Engineer: The target is the acyl-CoA thioester hydrolase YbgC from Alphaproteobacteria.

Target sequence: MTHRLPIRVYYEDTDMAGIVYYANYLKFIERGRTEFVRELGVDQRQLKEDEGIVFAVRHVDADYLGSAKFDDMLSVETTIETITGVRLVFRQDVRRDGDLLFTALVTIVAINEAGAPARLPANIRRKLH

Starting nanobody: QWQLVESGGGLVQAGGSLRLSCTASGFTFGAYSMGWYRQTAGNEREWVAFITRRGKETYADSVKGRFTISRDNAKNTVYLQMNSLKPEDTAVYYCAAAQFRGGRVTKYWGQGTPVTVSS

Computed backbone of the complex, before any changes:
């Protein structure tokens, strides 16, 4: 299952040459992950308040394959690459129309109040079913 | 200078298989992410697959499960294995090389190899 989030590029996203500043792709894909886990039934605010559990990014393996500019309509496409009881790897691609601009593997872990690994919520763990 | 040369295209019946190759010369192959695009007449090129320098693969939805991209850095070659071909896969297939440097992407293209899938 692929989650898709449309994102329009605004001037604030670009450098002086009018091209999306490379670090802002990480912000775009963070929005994509947030909306994807929401659709899976995970309320991150509630999870923190009730269980003391938050998600943390452990690793990002990113490759930049094209450029975006002001007013482009991008699609942030998110899928689950792997999942265990404590670790989740997202595959996230950023496209403009028929072109691939950016691809990443993002490793997420759940951590508790002590800063140690915690189990992922059950509704995320069941995604592979 | 630098060059990307595709080969392996041709005519195949629906349900068949083809393997495309793209050999690079004139630049450091291992520094590039490699990909395949395709184009039909009157349309813009569409992305099919990419394989990054470290071997991370990504595919367009229309080809997932049917196409496999791979690379052999010793031979400066990227491959596209195309299985379960459909008439809508008919296109000219282009090899692409992309490098991210200094905050910018530079992309290079081959000349293309035609693929025709008949029903």
């Amino acid at each position: 299952m692929t989650h898709r989030l449309p994102i329009r590029v605004y001037y604030e996203d670009t450098d002086m040459a009018g091209i999306v500043y490379y670090a802002n792709y990480l912000k775009f894909i963070e929005r994509g992950r947030t909306e994807f886990v929401r659709e899976l039934g995970v309320d991150q605010r509630q999870l923190k308040e009730d269980e003391g559990i938050v998600f943390a990014v452990r690793h990002v393996d990113a490759d930049y394959l094209g450029s975006a500019k002001f007013d482009d309509m991008l699609s942030v496409e998110t899928t689950i690459e792997t999942i265990t009881g404590v670790r989740l790897v997202f595959r996230q691609d950023v496209r403009r129309d028929g072109d691939l601009l950016f691809t990443a593997l993002v490793t997420i872990v759940a951590i508790n109040e002590a800063g140690a690994p915690a189990r992922l919520p059950a509704n995320i763990r069941r995604k592979l079913h | 200078q630098w060059q990307l040369v595709e080969s392996g295209g041709g005519l195949v019946q629906a349900g068949g298989s083809l393997r495309l190759s793209c050999t690079a010369s004139g630049f450091t192959f291992g520094a590039y992410s490699m990909g395949w695009y395709r184009q039909t007449a009157g349309n813009e090129r569409e992305w099919v697959a990419f394989i990054t320098r470290r071997g991370k693969e990504t595919y367009a939805d229309s080809v997932k499960g049917r196409f496999t991209i791979s690379r052999d850095n010793a031979k400066n070659t990227v491959y596209l294995q195309m299985n379960s071909l459909k008439p809508e896969d008919t296109a000219v297939y282009y090899c692409a090389a992309a490098q991210f440097r200094g905050g910018r992407v530079t992309k290079y293209w081959g000349q293309g190899t035609p693929v025709t899938v008949s029903s």

Analyst: All structures and effects on binding here are model predictions, not measurements.

Engineer: Numbering each chain sequentially, what does Lys107→Ile do in the nanobody's CDR3?

Analyst: It is expected to reduce affinity sharply. Lysine hydrogen-bonds to the backbone of target Leu65 and forms a salt bridge with target Asp99. Isoleucine can do neither and only grazes Leu65. Binder Tyr37 also loses its hydrogen bond to Asp99.

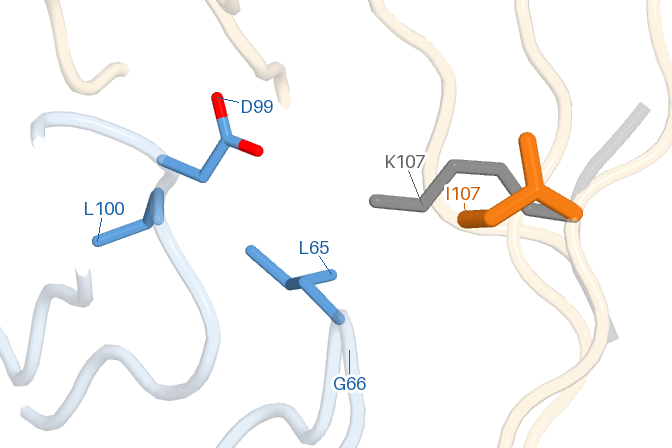
Lys107→Ile near target Leu65 and Asp99, with the old side chain gray, the new one orange and target residues blue. Only one of the repeated predictions is pictured each time, with dashes for its possible hydrogen bonds; the discussion ignores those that don't recur across predictions.

Engineer: What about Phe50→Arg in CDR2?

Analyst: A large reduction in affinity is expected. The ring rests against target Leu65 and Leu100, a hydrophobic patch that probably suits a charge poorly. The variant cannot be placed reliably, so its contacts are unknown.

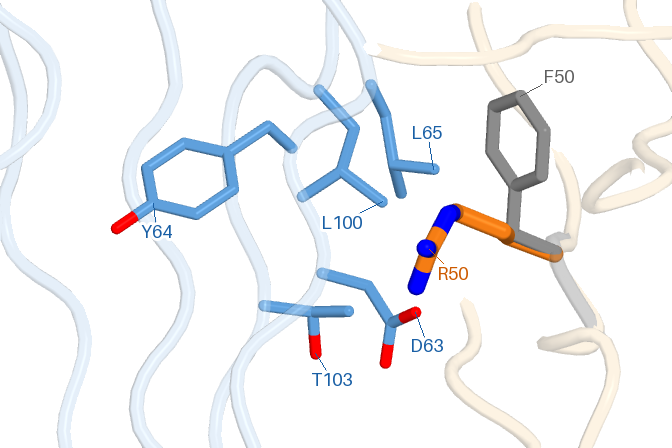
Phe50→Arg overlaid on the earlier pose, near target Leu65 and Leu100.

Engineer: And Arg104→Lys in CDR3?

Analyst: Predicted affinity is essentially unchanged. Arginine skims target Ala17 and Ile19, while lysine skims target Asp15, so neither seems to contribute much here. The starting sequence remains the working design.

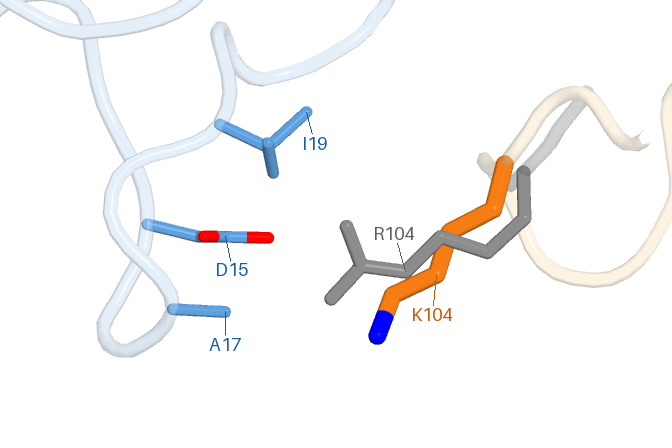
Arg104→Lys beside target Asp15, Ala17 and Ile19.

Engineer: How do Lys56→Arg, Glu57→Pro and Thr58→Lys in CDR2 fare together with Val105→Thr in CDR3?

Analyst: They are expected to reduce affinity. Arg56 pairs with target Asp61 and Asp63 but gives up lysine's backbone hydrogen bonds and its packing against target Thr103 and Leu105. Pro57 loses a backbone bond to target Arg91, Lys58 the bond to target Asp93, and Thr105 the contact with target Tyr64. No single substitution can be blamed.

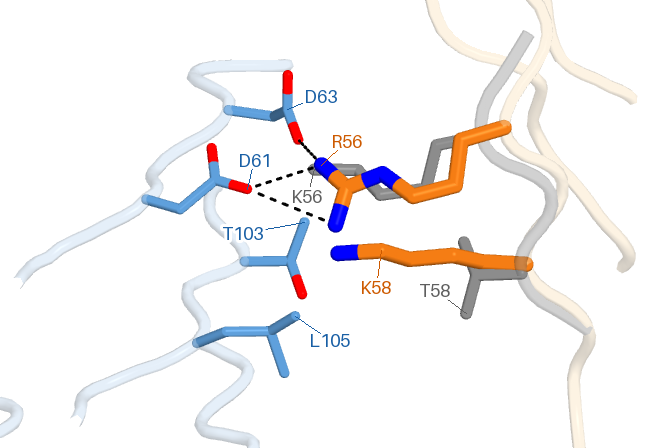
Lys56→Arg and Thr58→Lys near target Asp61, Asp63 and Thr103, with the old binder overlaid on the new pose.

Engineer: What does Thr58→Val do alone?

Analyst: It is expected to enhance affinity, and it enters the working design. Threonine's hydrogen bond to target Asp93 gives way to packing against target Leu100 and Thr103. The two side chains are similar in shape, so this spot appears to prefer a methyl to a hydroxyl.

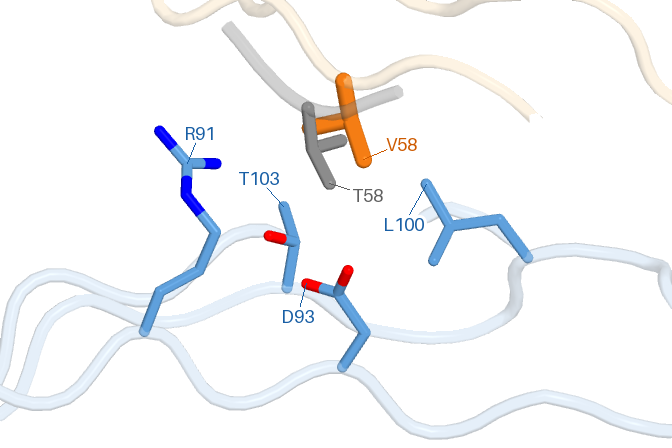
Thr58→Val among target Asp93, Leu100 and Thr103.

Engineer: And Phe100→Leu in the binder's CDR3?

Analyst: Expected affinity is reduced, so phenylalanine stays. Both residues lie against target Tyr22 and Tyr64. The cost may arise elsewhere: binder Phe50 loses contact with target Leu100, and binder Asp61 loses its salt bridge to target Arg4.

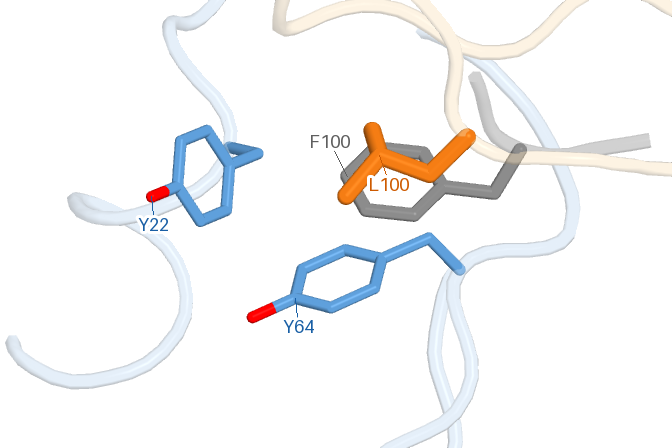
Phe100→Leu beside target Tyr22 and Tyr64.

Engineer: What happens with Lys56→Arg by itself?

Analyst: Enhanced affinity is expected, and the working design takes it up. Arginine keeps lysine's packing against target Thr103 and Leu105 and adds a hydrogen bond to Thr103, despite the nearby positive charge of target Arg91. Binder Ser33 gains a bond to target Asp63, and binder Tyr59 and Asp61 engage target Arg95. These gains seem to outweigh losing Tyr37's packing and Lys107's salt bridge with target Asp99.

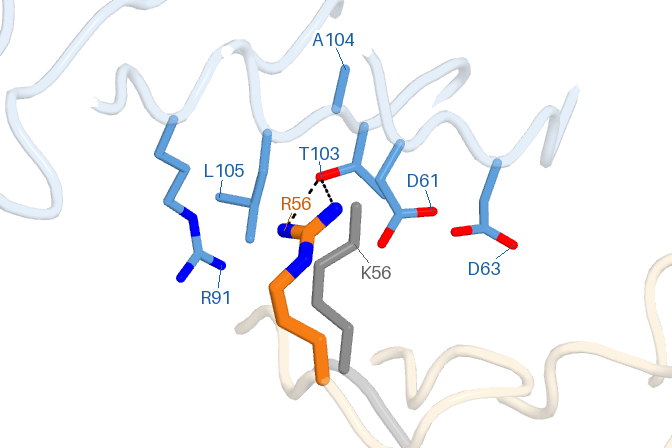
Lys56→Arg near target Arg91, Thr103 and Leu105.

Engineer: How does Phe100→Leu fare with Arg56 present?

Analyst: Affinity is expected to stay about level, and the substitution is not kept. Leucine again covers target Tyr22 and Tyr64, while binder Arg53 gains hydrogen bonds to target Ala62 and Asp63. The effect apparently depends on the surrounding sequence.

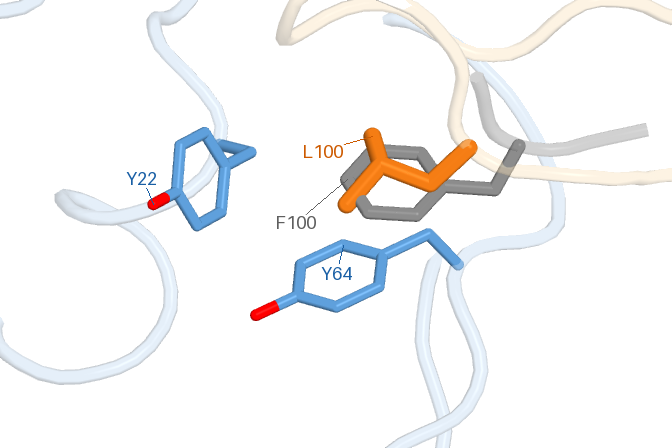
Phe100→Leu with target Tyr22 and Tyr64.

Engineer: What about Arg56→Tyr?

Analyst: That is expected to reduce affinity. Tyrosine leans on target Arg91 and abandons arginine's contacts with target Thr103 and Leu105, while binder Val58 also loses Thr103. A rigid ring may be unable to follow arginine's flexible path.

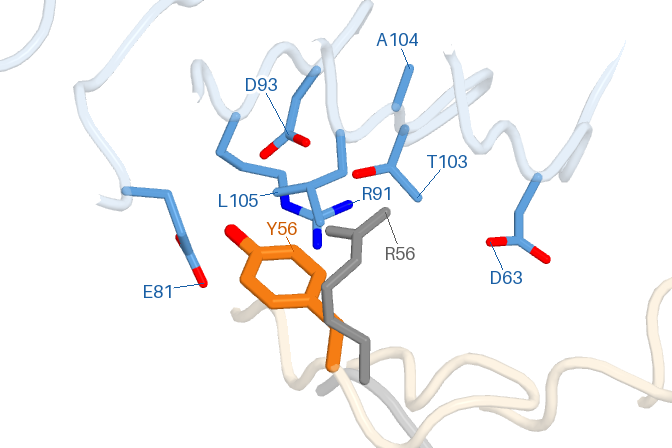
Arg56→Tyr near target Arg91, Thr103 and Leu105.

Engineer: The next step spans all three CDRs: Tyr32→Phe, Arg54→Lys, Gln99→Ser and Phe100→Leu. What follows?

Analyst: The set is expected to enhance affinity, and all four join the working design. Binder position 32 has no stable contact either way. Position 54 trades a salt bridge with target Asp61 for packing, Ser99 now brushes target Tyr64, and binder Leu100 retains both target tyrosines. Binder Arg53 gains bonds to target Ala62 and Asp63, while binder Tyr59 and Asp61 release target Arg95. Those Arg53 bonds also appear with Phe100→Leu alone, without benefit, so the contacts do not clearly explain the gain.

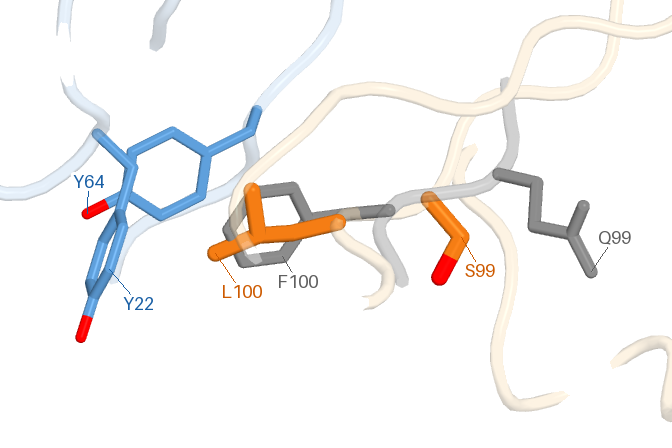
Phe100→Leu and Gln99→Ser beside target Tyr22 and Tyr64.

Engineer: And Lys54→Tyr in CDR2?

Analyst: A reduction in affinity is expected. Lysine lies against target Asp61, which tyrosine hardly reaches, and the backbone of binder Arg53 loses its bond to target Asp63. A flexible, positive side chain probably suits this acidic stretch better.

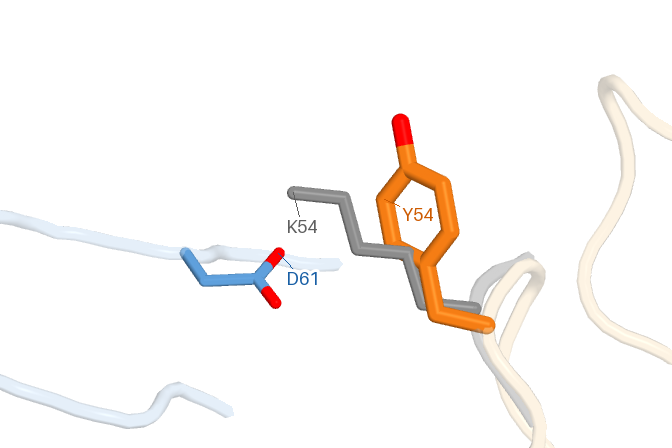
Lys54→Tyr beside target Asp61.

Engineer: What comes of combining Arg53→Leu, Arg56→Glu, Val58→Ala and Lys107→His?

Analyst: They are expected to reduce affinity greatly. The original residues engage target Ala62, Asp63, Leu65, Leu100, Thr103 and Leu105, and no dependable pose emerges for the variant. Removing positive charge near the target's aspartates and shrinking a hydrophobic contact could both hurt, but their shares cannot be separated.

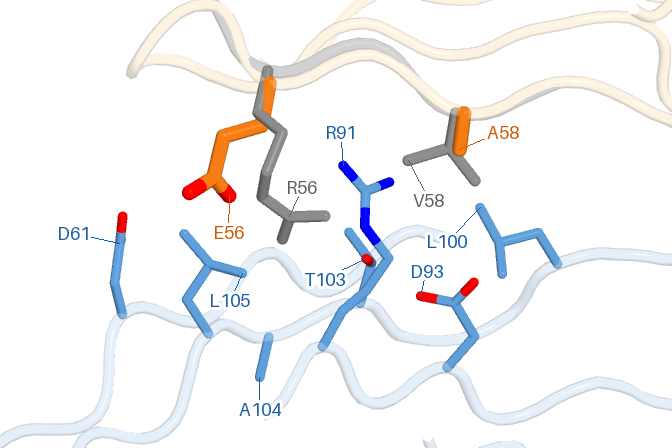
Arg56→Glu and Val58→Ala overlaid on the earlier pose, near target Leu100, Thr103 and Leu105.

Engineer: How about Leu100→Trp in the binder?

Analyst: It is expected to reduce affinity. Tryptophan still meets target Tyr22 and Tyr64, but binder Arg53 loses its hydrogen bonds to target Ala62 and Asp63. The larger ring may disturb how CDR2 sits, even though salt bridges form elsewhere.

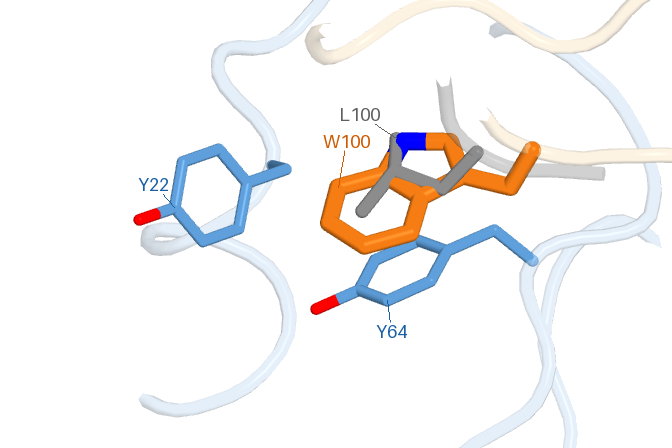
Leu100→Trp beside target Tyr22 and Tyr64.

Engineer: And Val58→Tyr?

Analyst: Expected affinity is sharply reduced. Tyrosine keeps valine's packing partners and adds hydrogen bonds to target Arg91 and Thr103. However, binder Tyr37, Trp47 and Phe50 lose contacts with target Asp99, Arg95 and Leu100, respectively. Accommodating the ring seems to cost more than its new bonds return.

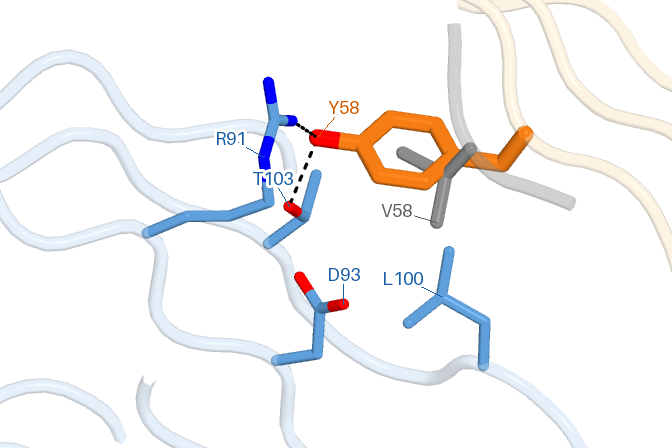
Val58→Tyr among target Arg91, Leu100 and Thr103.

Engineer: What does Val58→Ile do?

Analyst: Little change in affinity is expected, so valine stays. Isoleucine preserves the packing against target Leu100 and Thr103 and also reaches target Arg91. There seems to be room for one more carbon, but no reward for it.

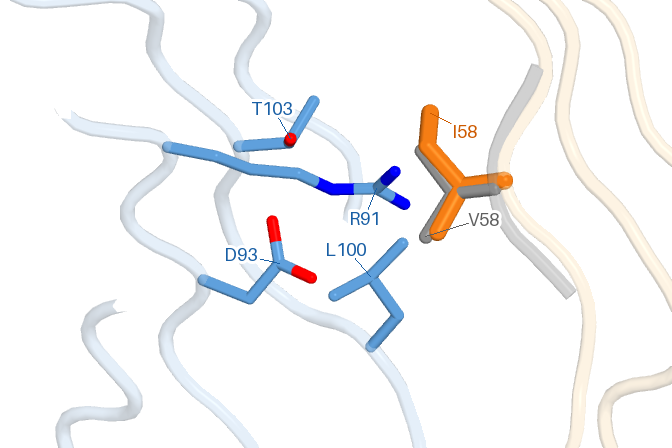
Val58→Ile among target Arg91, Leu100 and Thr103.

Engineer: What about Arg53→Lys in CDR2?

Analyst: This substitution is expected to reduce affinity. The backbone bond to target Asp63 survives, but the salt bridge to it and the bond to the target's Ala62 backbone disappear. Charge alone seems insufficient, perhaps because arginine's broad guanidinium group can serve two partners at once.

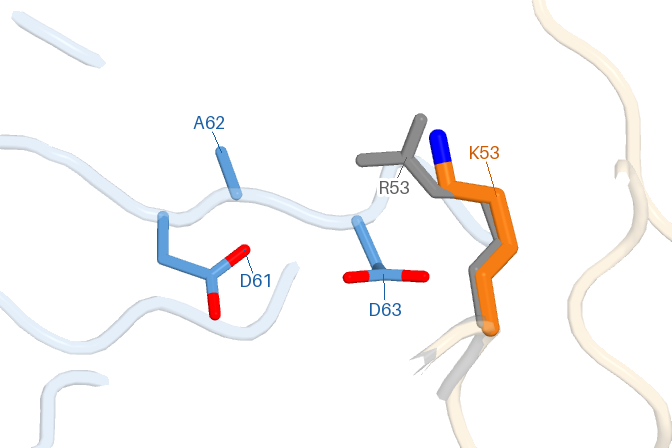
Arg53→Lys near target Asp61, Ala62 and Asp63.

Engineer: How does Arg56→Tyr fare in the current working design?

Analyst: Here it is expected to reduce affinity steeply. Tyrosine again exchanges target Thr103 and Leu105 for Arg91, and binder Val58 loses Thr103. Binder Tyr37 also loses its bond to target Asp99, and Phe50 its contact with target Leu100. New salt bridges from binder Arg53 and Lys54 to target Asp61 apparently cannot compensate.

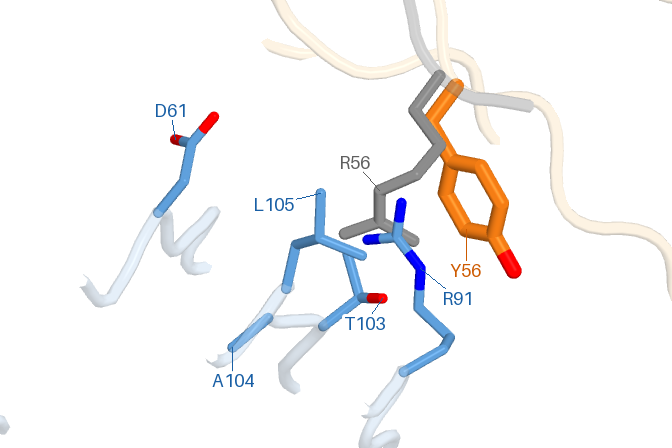
Arg56→Tyr near target Asp61, Arg91, Thr103 and Leu105.

Engineer: And Thr52→Arg in CDR2?

Analyst: A large reduction in affinity is expected. Threonine simply rests against target Asp63, whereas arginine forms salt bridges with target Asp61 and Asp63 and reaches Thr103. But the pose shifts, binder Arg56 loses its hydrogen bond to Thr103, and Val58 loses its packing there. The long side chain probably displaces its neighbours.

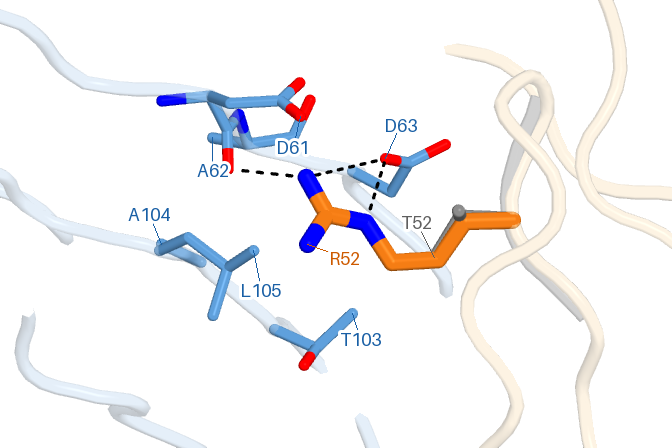
Thr52→Arg near target Asp61, Asp63 and Thr103.

Engineer: Which design comes out best overall?

Analyst: The working design with Tyr32→Phe, Arg54→Lys, Lys56→Arg, Thr58→Val, Gln99→Ser and Phe100→Leu. Its interface is confidently modelled, and its expected affinity is greatly enhanced over the start.

Final sequence: QWQLVESGGGLVQAGGSLRLSCTASGFTFGAFSMGWYRQTAGNEREWVAFITRKGREVYADSVKGRFTISRDNAKNTVYLQMNSLKPEDTAVYYCAAASLRGGRVTKYWGQGTPVTVSS

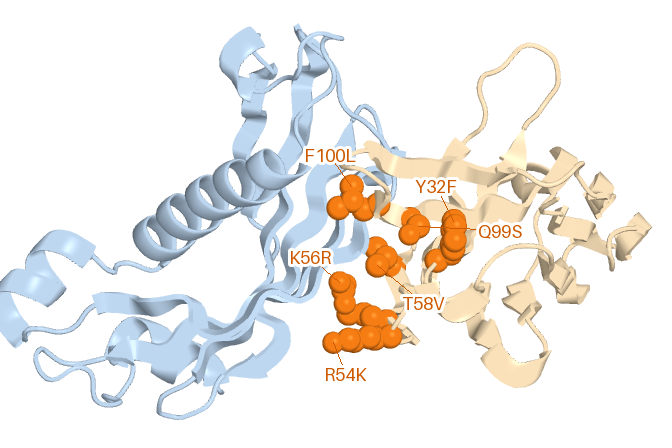
The final complex, with the target pale blue, the binder pale orange and side chains that differ from the start as orange spheres.

Engineer: What does this target want from a binder?

Analyst: The predictions favor a CDR2 fitted closely to the target's strands. That means arginine at binder position 53 for target Ala62 and Asp63, arginine at 56 for Thr103 and Leu105, and valine or isoleucine at 58 for target Leu100 and Thr103. They also favor a compact residue at 52, a flexible positive one at 54, and hydrophobic Phe50 over the target's leucines.

In CDR3, they favor Lys107 bonding to the backbone of target Leu65, and leucine or phenylalanine at 100, depending on context, against target Tyr22 and Tyr64. They disfavor arginine at binder positions 50 and 52, tyrosine at 54, 56 and 58, and tryptophan at 100. Extra polar bonds do not appear to pay when they disrupt the contacts around target Leu100 and Thr103.